The target is a MutT/nudix family protein from Symbiobacterium thermophilum. Its site centres on a largely hydrophobic strand, flanked by loops and helices that carry charged residues.

Target sequence: MTPPDEPALRETRIGAYGICICDDRILVVRKAKGPYKGLYDLPGGGVEFGESPTETVAREFLEEAGVAVEVKELVGSFSLVSVFPADSGTHLVELHHLGFLYRVNLAAPAPIKEDPDGRDSLGSVWLPLRDASPDKLSPLAREGLQCISSQGSGISLRRRAQ

Starting nanobody: QVQLVESGGGLVQAGGSLRLSCAASESILGWFLLGWFRQAPGPEREFVATIMWIGGNTYYRNSVKGRFTISRDNAKNTVYLQMNNMKPEDTAVYYCAALGARFRSSGPKLSYWGQGTQVTVSS

A model of the two together, with the target as the first chain:
Amino acid sequence: MTPPDEPALRETRIGAYGICICDDRILVVRKAKGPYKGLYDLPGGGVEFGESPTETVAREFLEEAGVAVEVKELVGSFSLVSVFPADSGTHLVELHHLGFLYRVNLAAPAPIKEDPDGRDSLGSVWLPLRDASPDKLSPLAREGLQCISSQGSGISLRRRAQ
Amino acid sequence: QVQLVESGGGLVQAGGSLRLSCAASESILGWFLLGWFRQAPGPEREFVATIMWIGGNTYYRNSVKGRFTISRDNAKNTVYLQMNNMKPEDTAVYYCAALGARFRSSGPKLSYWGQGTQVTVSS
Repeated sequence: MTPPDEPALRETRIGAYGICICDDRILVVRKAKGPYKGLYDLPGGGVEFGESPTETVAREFLEEAGVAVEVKELVGSFSLVSVFPADSGTHLVELHHLGFLYRVNLAAPAPIKEDPDGRDSLGSVWLPLRDASPDKLSPLAREGLQCISSQGSGISLRRRAQ
Repeated sequence: QVQLVESGGGLVQAGGSLRLSCAASESILGWFLLGWFRQAPGPEREFVATIMWIGGNTYYRNSVKGRFTISRDNAKNTVYLQMNNMKPEDTAVYYCAALGARFRSSGPKLSYWGQGTQVTVSS
């Protein structure tokens, strides 16, 4: 057997994400593209040059969900390696996603941005925690909810991940 | 170790249909994407379609959308690729793959590959 060359383009990305829970609902965004399309993900994204991780979270919540937030305590850091096909379809990407998870609160009551942004998001939604089953969540969103449950701040997920 | 076994390849005329199967030796759980890649003569293997084992979300390369359908049977640990309206450029060795993610360095391998099955589309 000739093992396939895994000509994966290796990438490292540093990101920052926020967990915003209000009235037993979590603020999430729907992925618009790729093999995880339609799953719920945490608002957040890549840390831009010169940006602190808390600035990243605040910027991304405004961009993706249309809301200003107060970034609270660091919940934890994450290290996730995943393999998926590139959008071009010509190669694999092996992504090492490093980053920070923060608890956030809305700075003030405000409606969220529900419309697609025409890029990587199909819009934001307040997802009831009772509906936040593992099969609807991105790997990162799934891990983030487990971190909150481990700190005794909310409801544990009903089943263990793999 | 997960082992993947493809079947269903063969010769088909242009405009015809063919169905590929990929049986996994054990249940694949978690964040794995199962799917199909193909390699025509030449060095590069290209993505065709994936399906999430949990949740069932599908993802297709643009050139096969509307012609190919990926599906799964969880009870049989099997993924299928239904290929309709086939064209000569679909000729390739088709490989089944399981692609994963992990949070720890001691976790499972990030990819498992089958041996491939030849698909030939005559004009």

All structures and binding effects here are predictions; none come from measurements. Each mutant is compared with the parent sequence, the best design so far. Edited positions belong to the binder, and the residues they contact belong to the target.

## Mutant 1

Problem: The edits are Y to H at position 59, L to V at 99, F to L at 103 and S to Y at 111. Y59 contacts target P85 and D87, L99 touches V83, F103 touches L80, P139 and E143, and S111 is free. Is the predicted effect enhancing, neutral or detrimental?

Solution: Detrimental. Y111 gains contacts, but H59 loses the D87 hydrogen bond and L103 keeps only L80. The smaller side chains probably cover the site less well.

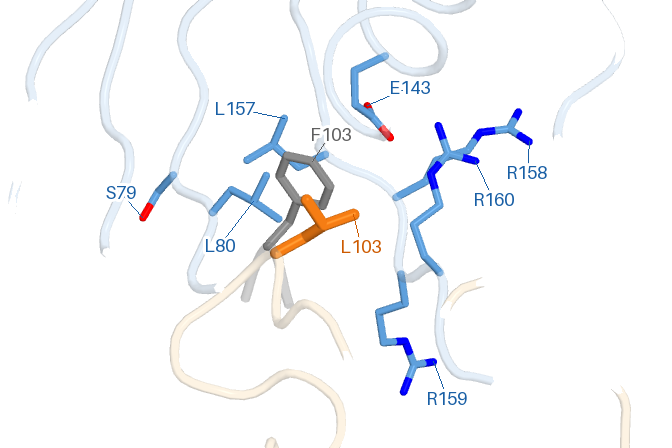
F to L at position 103 (old side chain gray, new orange), with target S79, L80 and E143 in blue. Only one of the repeated predictions is pictured each time, with dashes for its possible hydrogen bonds; some don't hold up in repeat predictions, and the text doesn't count them.

## Mutant 2

Problem: W31 rests on target P139 and R142, while K109 has no stable partner. True or false: W to D at position 31 with K to R at 109 barely changes predicted binding.

Solution: False; it improves greatly, and this becomes the parent sequence. In a shifted pose, D31 forms a salt bridge with target R142, while R109 pairs with D5 and E94 and touches V83. Complementary charges likely help, though neither edit is tested alone.

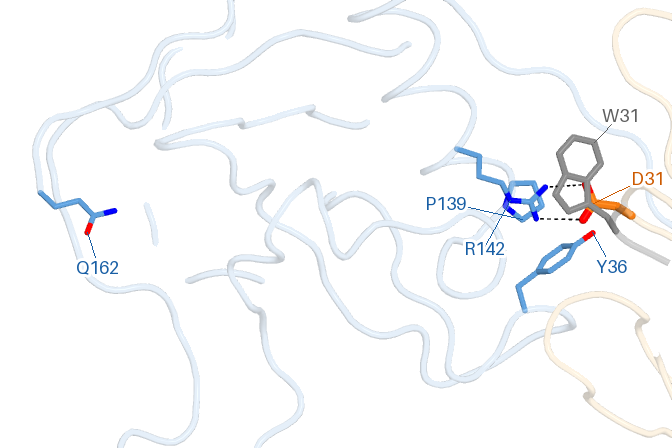
W to D at position 31, with target Y36, P139 and R142.

## Mutant 3

Problem: T50 touches target P85, and I54 grazes the patch around L39 and D135. With T to D at position 50 and I to H at 54, does the binder hold on differently?

Solution: Yes, its predicted hold is far weaker. Neither new residue keeps a contact, and binder D31 loses its salt bridge. Aspartate probably suits the nonpolar proline ring poorly.

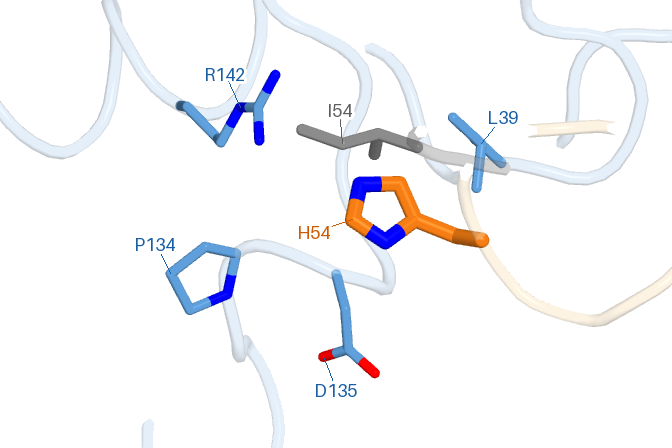
I to H at position 54, with target L39, P134, D135 and R142.

## Mutant 4

Problem: I54 only skims the target, and R104 has no lasting contact. Any benefit from I to W at position 54 with R to Q at 104?

Solution: None; they are a large predicted liability. No reliable pose emerges, so contacts cannot explain why.

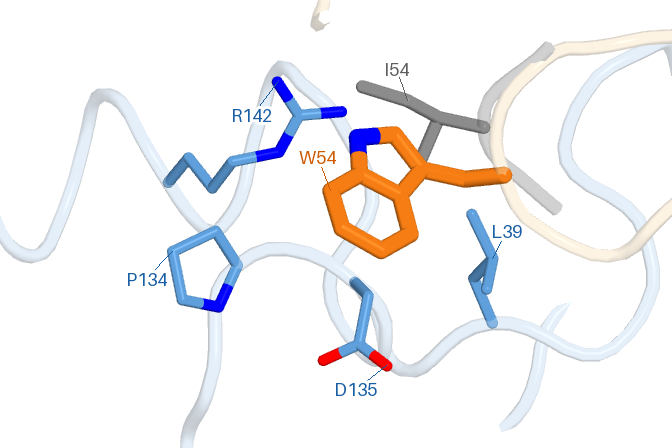
I to W at position 54, overlaid on the parent's pose, with target L39 and D135.

## Mutant 5

Problem: T50 touches target P85, and R109 pairs with D5 and E94. How would you classify T to Y at position 50 with R to W at 109?

Solution: Strongly detrimental, by prediction. Y50 still touches P85, but W109 finds no partner. Losing the salt bridges is a likely cost.

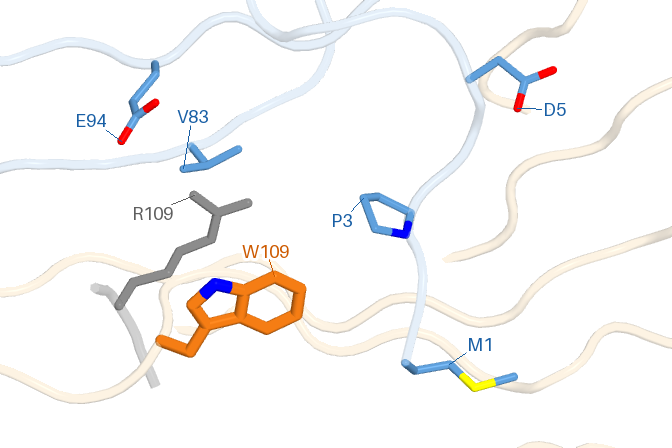
R to W at position 109, with target D5, V83 and E94.

## Mutant 6

Problem: L33 lies against target F84 and P85, and Y59 against P85. True or false: L to Q at position 33 with Y to V at 59 matters little.

Solution: False; predicted binding deteriorates sharply. Reduced hydrophobic packing is plausible, but there is no dependable pose to check.

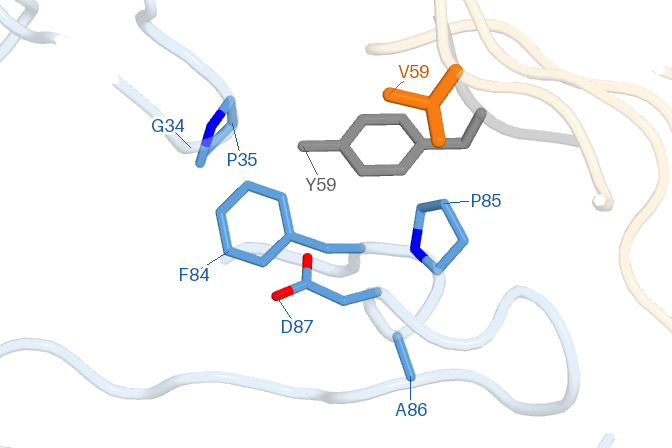
Y to V at position 59, with target F84 and P85.

## Mutant 7

Problem: L99 touches target V83, while R102 bonds to V81's backbone and pairs with E94. Do L to W at position 99 and R to W at 102 alter the grip?

Solution: Yes, the modelled grip is much weaker. W99 hardly reaches V83, W102 moves to L80, S82 and P139, and the V81 backbone bond passes to binder F103. The bulky rings may push CDR3 out of register.

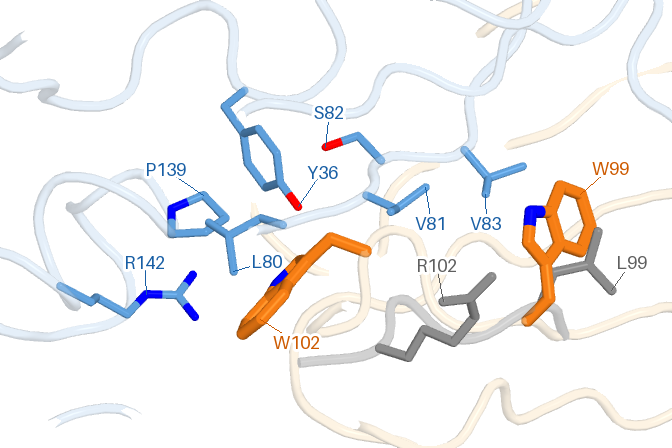
R to W at position 102 and L to W at 99, with the parent overlaid on the new pose, beside target L80 through V83.

## Mutant 8

Problem: I54 and G55 brush target L39, N57 bonds to the backbone of P35 and K37, and R109 pairs with D5 and E94. Any benefit from I to L at position 54, G to R at 55, N to S at 57 and R to A at 109?

Solution: None; predicted binding is far worse, with no trustworthy pose. Alanine cannot form salt bridges, which may contribute.

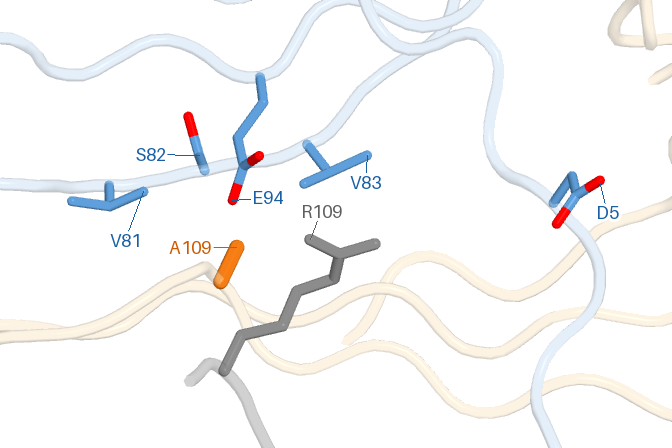
R to A at position 109, with target D5, V83 and E94.

## Mutant 9

Problem: N57 bonds to target P35 and K37, and Y59 covers P85. Are N to E at position 57 and Y to I at 59 together enhancing, neutral or detrimental?

Solution: Strongly detrimental in the prediction. E57 touches K37 without those hydrogen bonds, and I59 scarcely reaches P85. The missing aromatic ring may matter.

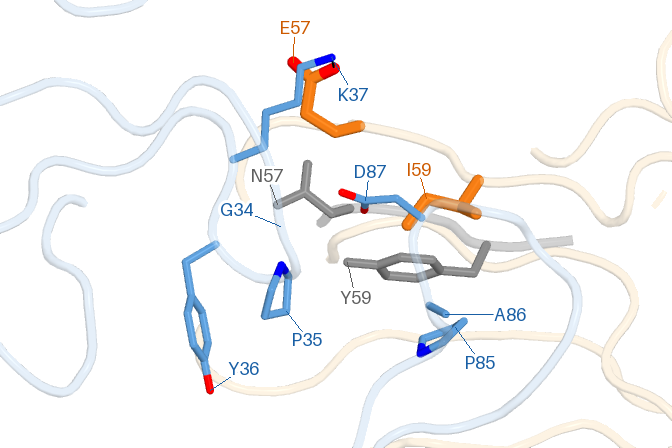
Y to I at position 59 and N to E at 57, with target P35, K37 and P85.

## Mutant 10

Problem: D31 pairs with target R142, and L33 touches F84 and P85. True or false: D to E at position 31 with L to I at 33 changes little.

Solution: False; predicted binding deteriorates. E31 keeps the salt bridge, but I33 moves to P35 as the pose shifts. Side-chain shape seems to matter even when the chemistry is preserved.

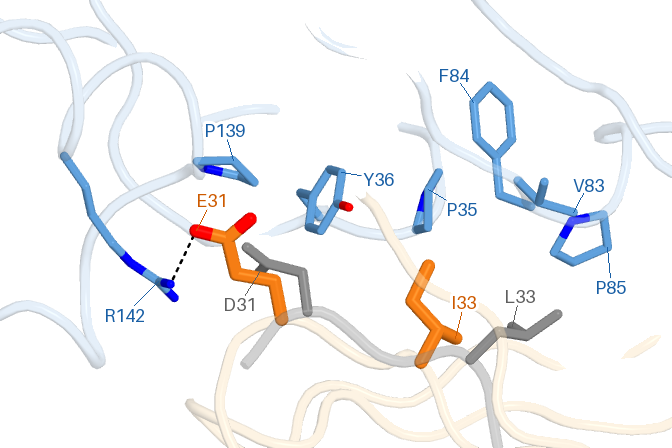
L to I at position 33 and D to E at 31, with target P35, F84 and R142.

## Mutant 11

Problem: L33 touches target F84 and P85, F103 touches L80, and R104 and S105 are free. Do L to M at position 33, F to Y at 103, R to P at 104 and S to A at 105 change the hold?

Solution: Yes, it is predicted to hold better, and all four edits carry forward. M33 lies on V83 and F84, Y103 touches S79 and hydrogen-bonds to E143, and P104 meets S79 and H96, while A105 stays free. Together they probably fit the strand better.

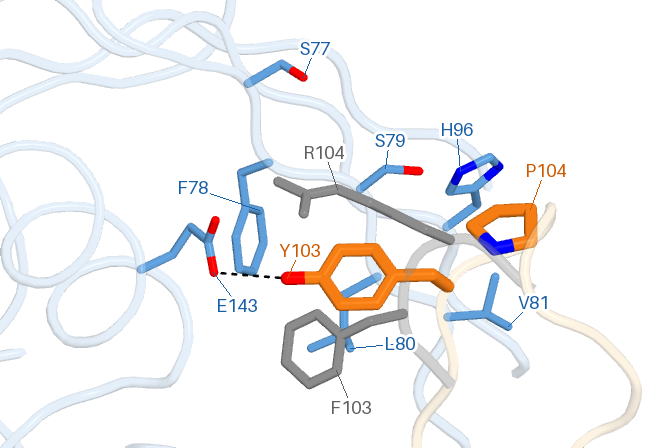
F to Y at position 103 and R to P at 104, with target S79, H96 and E143.

## Mutant 12

Problem: N57 bonds to the backbone of target P35 and K37, while L110 has no stable partner. Any benefit from N to V at position 57 with L to K at 110?

Solution: Yes, a predicted benefit, giving a new parent sequence. V57 nestles against P35 and K37, and K110 stays free. Nonpolar packing may replace the hydrogen bonds, or lysine may better suit an exposed position.

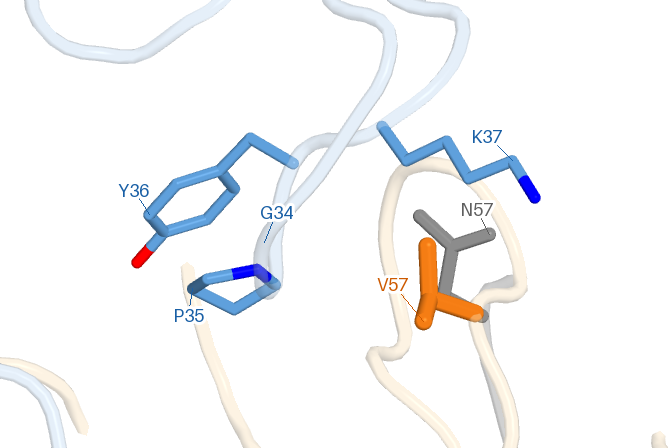
N to V at position 57, with target P35 and K37.

## Mutant 13

Problem: D31 pairs with target R142, A101 touches L80, R102 bonds to V81, and P104 touches S79. How would you classify D to T at position 31, A to G at 101, R to E at 102 and P to L at 104?

Solution: Strongly detrimental to predicted affinity. T31 keeps only P139, and the edited CDR3 residues largely let go. Lost charge pairing and strand contact probably both contribute.

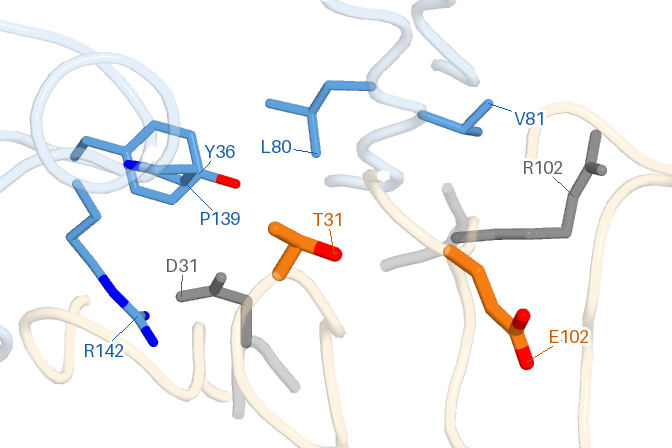
D to T at position 31 and R to E at 102, with target V81, P139 and R142.

## Mutant 14

Problem: L29 is free, and L99 touches target V83. True or false: L to D at position 29 with L to W at 99 makes little difference.

Solution: False; predicted binding falls steeply. D29 stays free, while W99 keeps V83 and hydrogen-bonds to its backbone. Binder M33 loses V83, but the contacts do not clearly explain the drop.

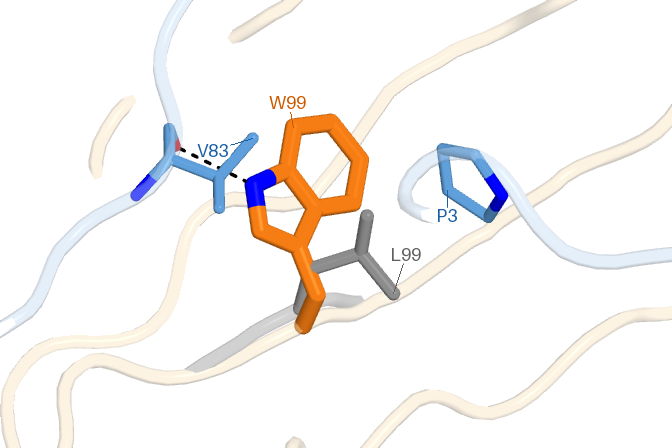
L to W at position 99, with target P3 and V83.

## Mutant 15

Problem: T50 touches target P85, and I54 now rests on L39 and D135. Do T to Y at position 50 and I to T at 54 alter the grip?

Solution: Yes, the predicted grip weakens greatly. Y50 keeps P85, but T54 retains only D135. Threonine may be too small and polar for target L39.

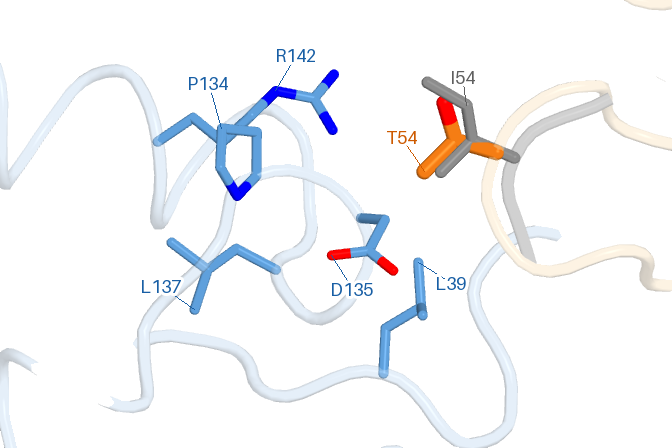
I to T at position 54, with target L39 and D135.

## Mutant 16

Problem: I54 touches target L39 and D135, and Y59 covers F84 and P85. Any benefit from I to D at position 54 with Y to L at 59?

Solution: None; they are a major predicted liability. The pose shifts, D54 pairs with K37, and L59 leaves F84 for T90, H91 and L92. Repulsion from target D135 may encourage the move.

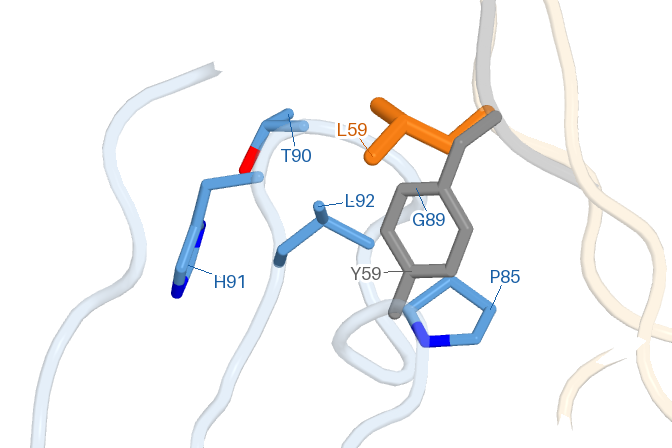
Y to L at position 59, with the parent overlaid on the new pose, beside target P85, T90, H91 and L92.

## Mutant 17

Problem: I54 touches target L39 and D135, and Y103 now rests on L80. Is I to Y at position 54 with Y to Q at 103 enhancing, neutral or detrimental?

Solution: Strongly detrimental, as modelled. Y54 reaches P134, D135 and R142 but leaves L39, and Q103 merely grazes L80. Poorer packing against both target leucines is a plausible cause.

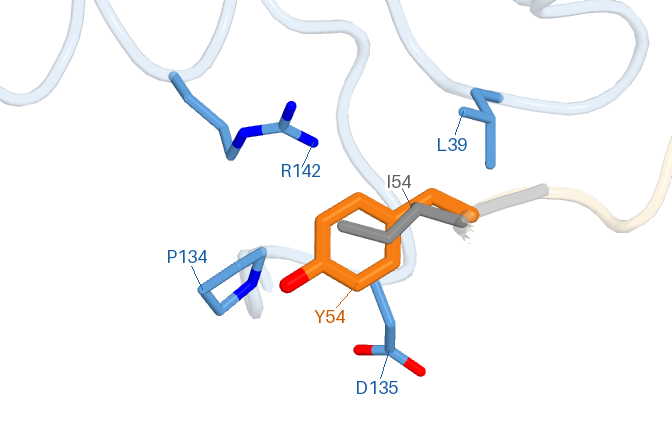
I to Y at position 54, with target L39, P134, D135 and R142.

## Mutant 18

Problem: V57 touches target P35 and K37, Y59 covers F84 and P85, A101 touches L80, and R109 contacts V83 and E94. True or false: V to I at position 57, Y to F at 59, A to V at 101 and R to H at 109 change little.

Solution: False; predicted binding is far worse. I57 keeps only K37, F59 trades F84 for P35, V101 leaves L80, and H109 disengages. The lost E94 salt bridge probably contributes.

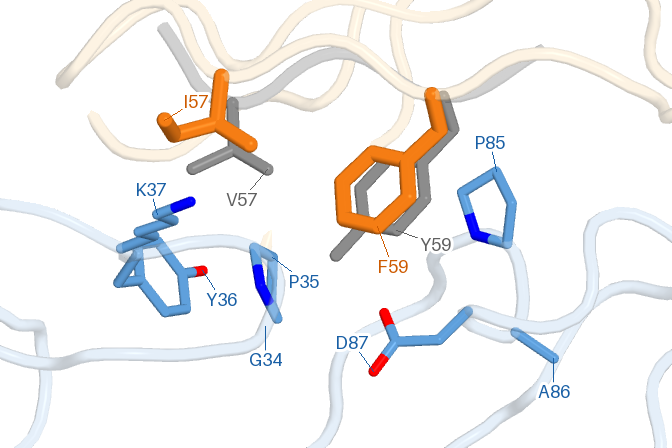
Y to F at position 59 and V to I at 57, with target P35, K37 and P85.

## What the target wants

Mutant 12 is the best design, with far better predicted binding than the start and a confidently modelled interface. It carries D31, M33, V57, Y103, P104, A105, R109 and K110.

Final sequence: QVQLVESGGGLVQAGGSLRLSCAASESILGDFMLGWFRQAPGPEREFVATIMWIGGVTYYRNSVKGRFTISRDNAKNTVYLQMNNMKPEDTAVYYCAALGARYPASGPRKSYWGQGTQVTVSS

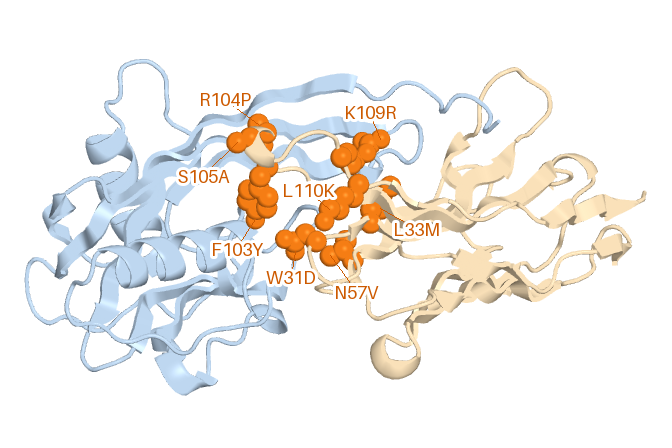
The final complex, with the target pale blue, the binder pale orange and changed side chains as orange spheres.

The predictions favor close packing along the target strand. Binder M33 and L99 meet V83, T50 and aromatic Y59 cover P85, small A101 and aromatic Y103 meet L80, and R102 bonds to V81's backbone. Nearby, they favor moderate-sized aliphatic residues, with binder I54 on L39 and V57 on P35. The binder's framework also contributes, with R45 holding the target's N-terminal segment and F47 covering P85, H91 and L92.

Around this core, the predictions favor an aspartate at binder position 31 facing target R142 and an arginine at 109 facing E94. They argue against removing those charges, replacing binder I54 or Y59, or placing large rings at 50, 99 or 102. Because every mutant combines edits, each of these preferences remains an inference.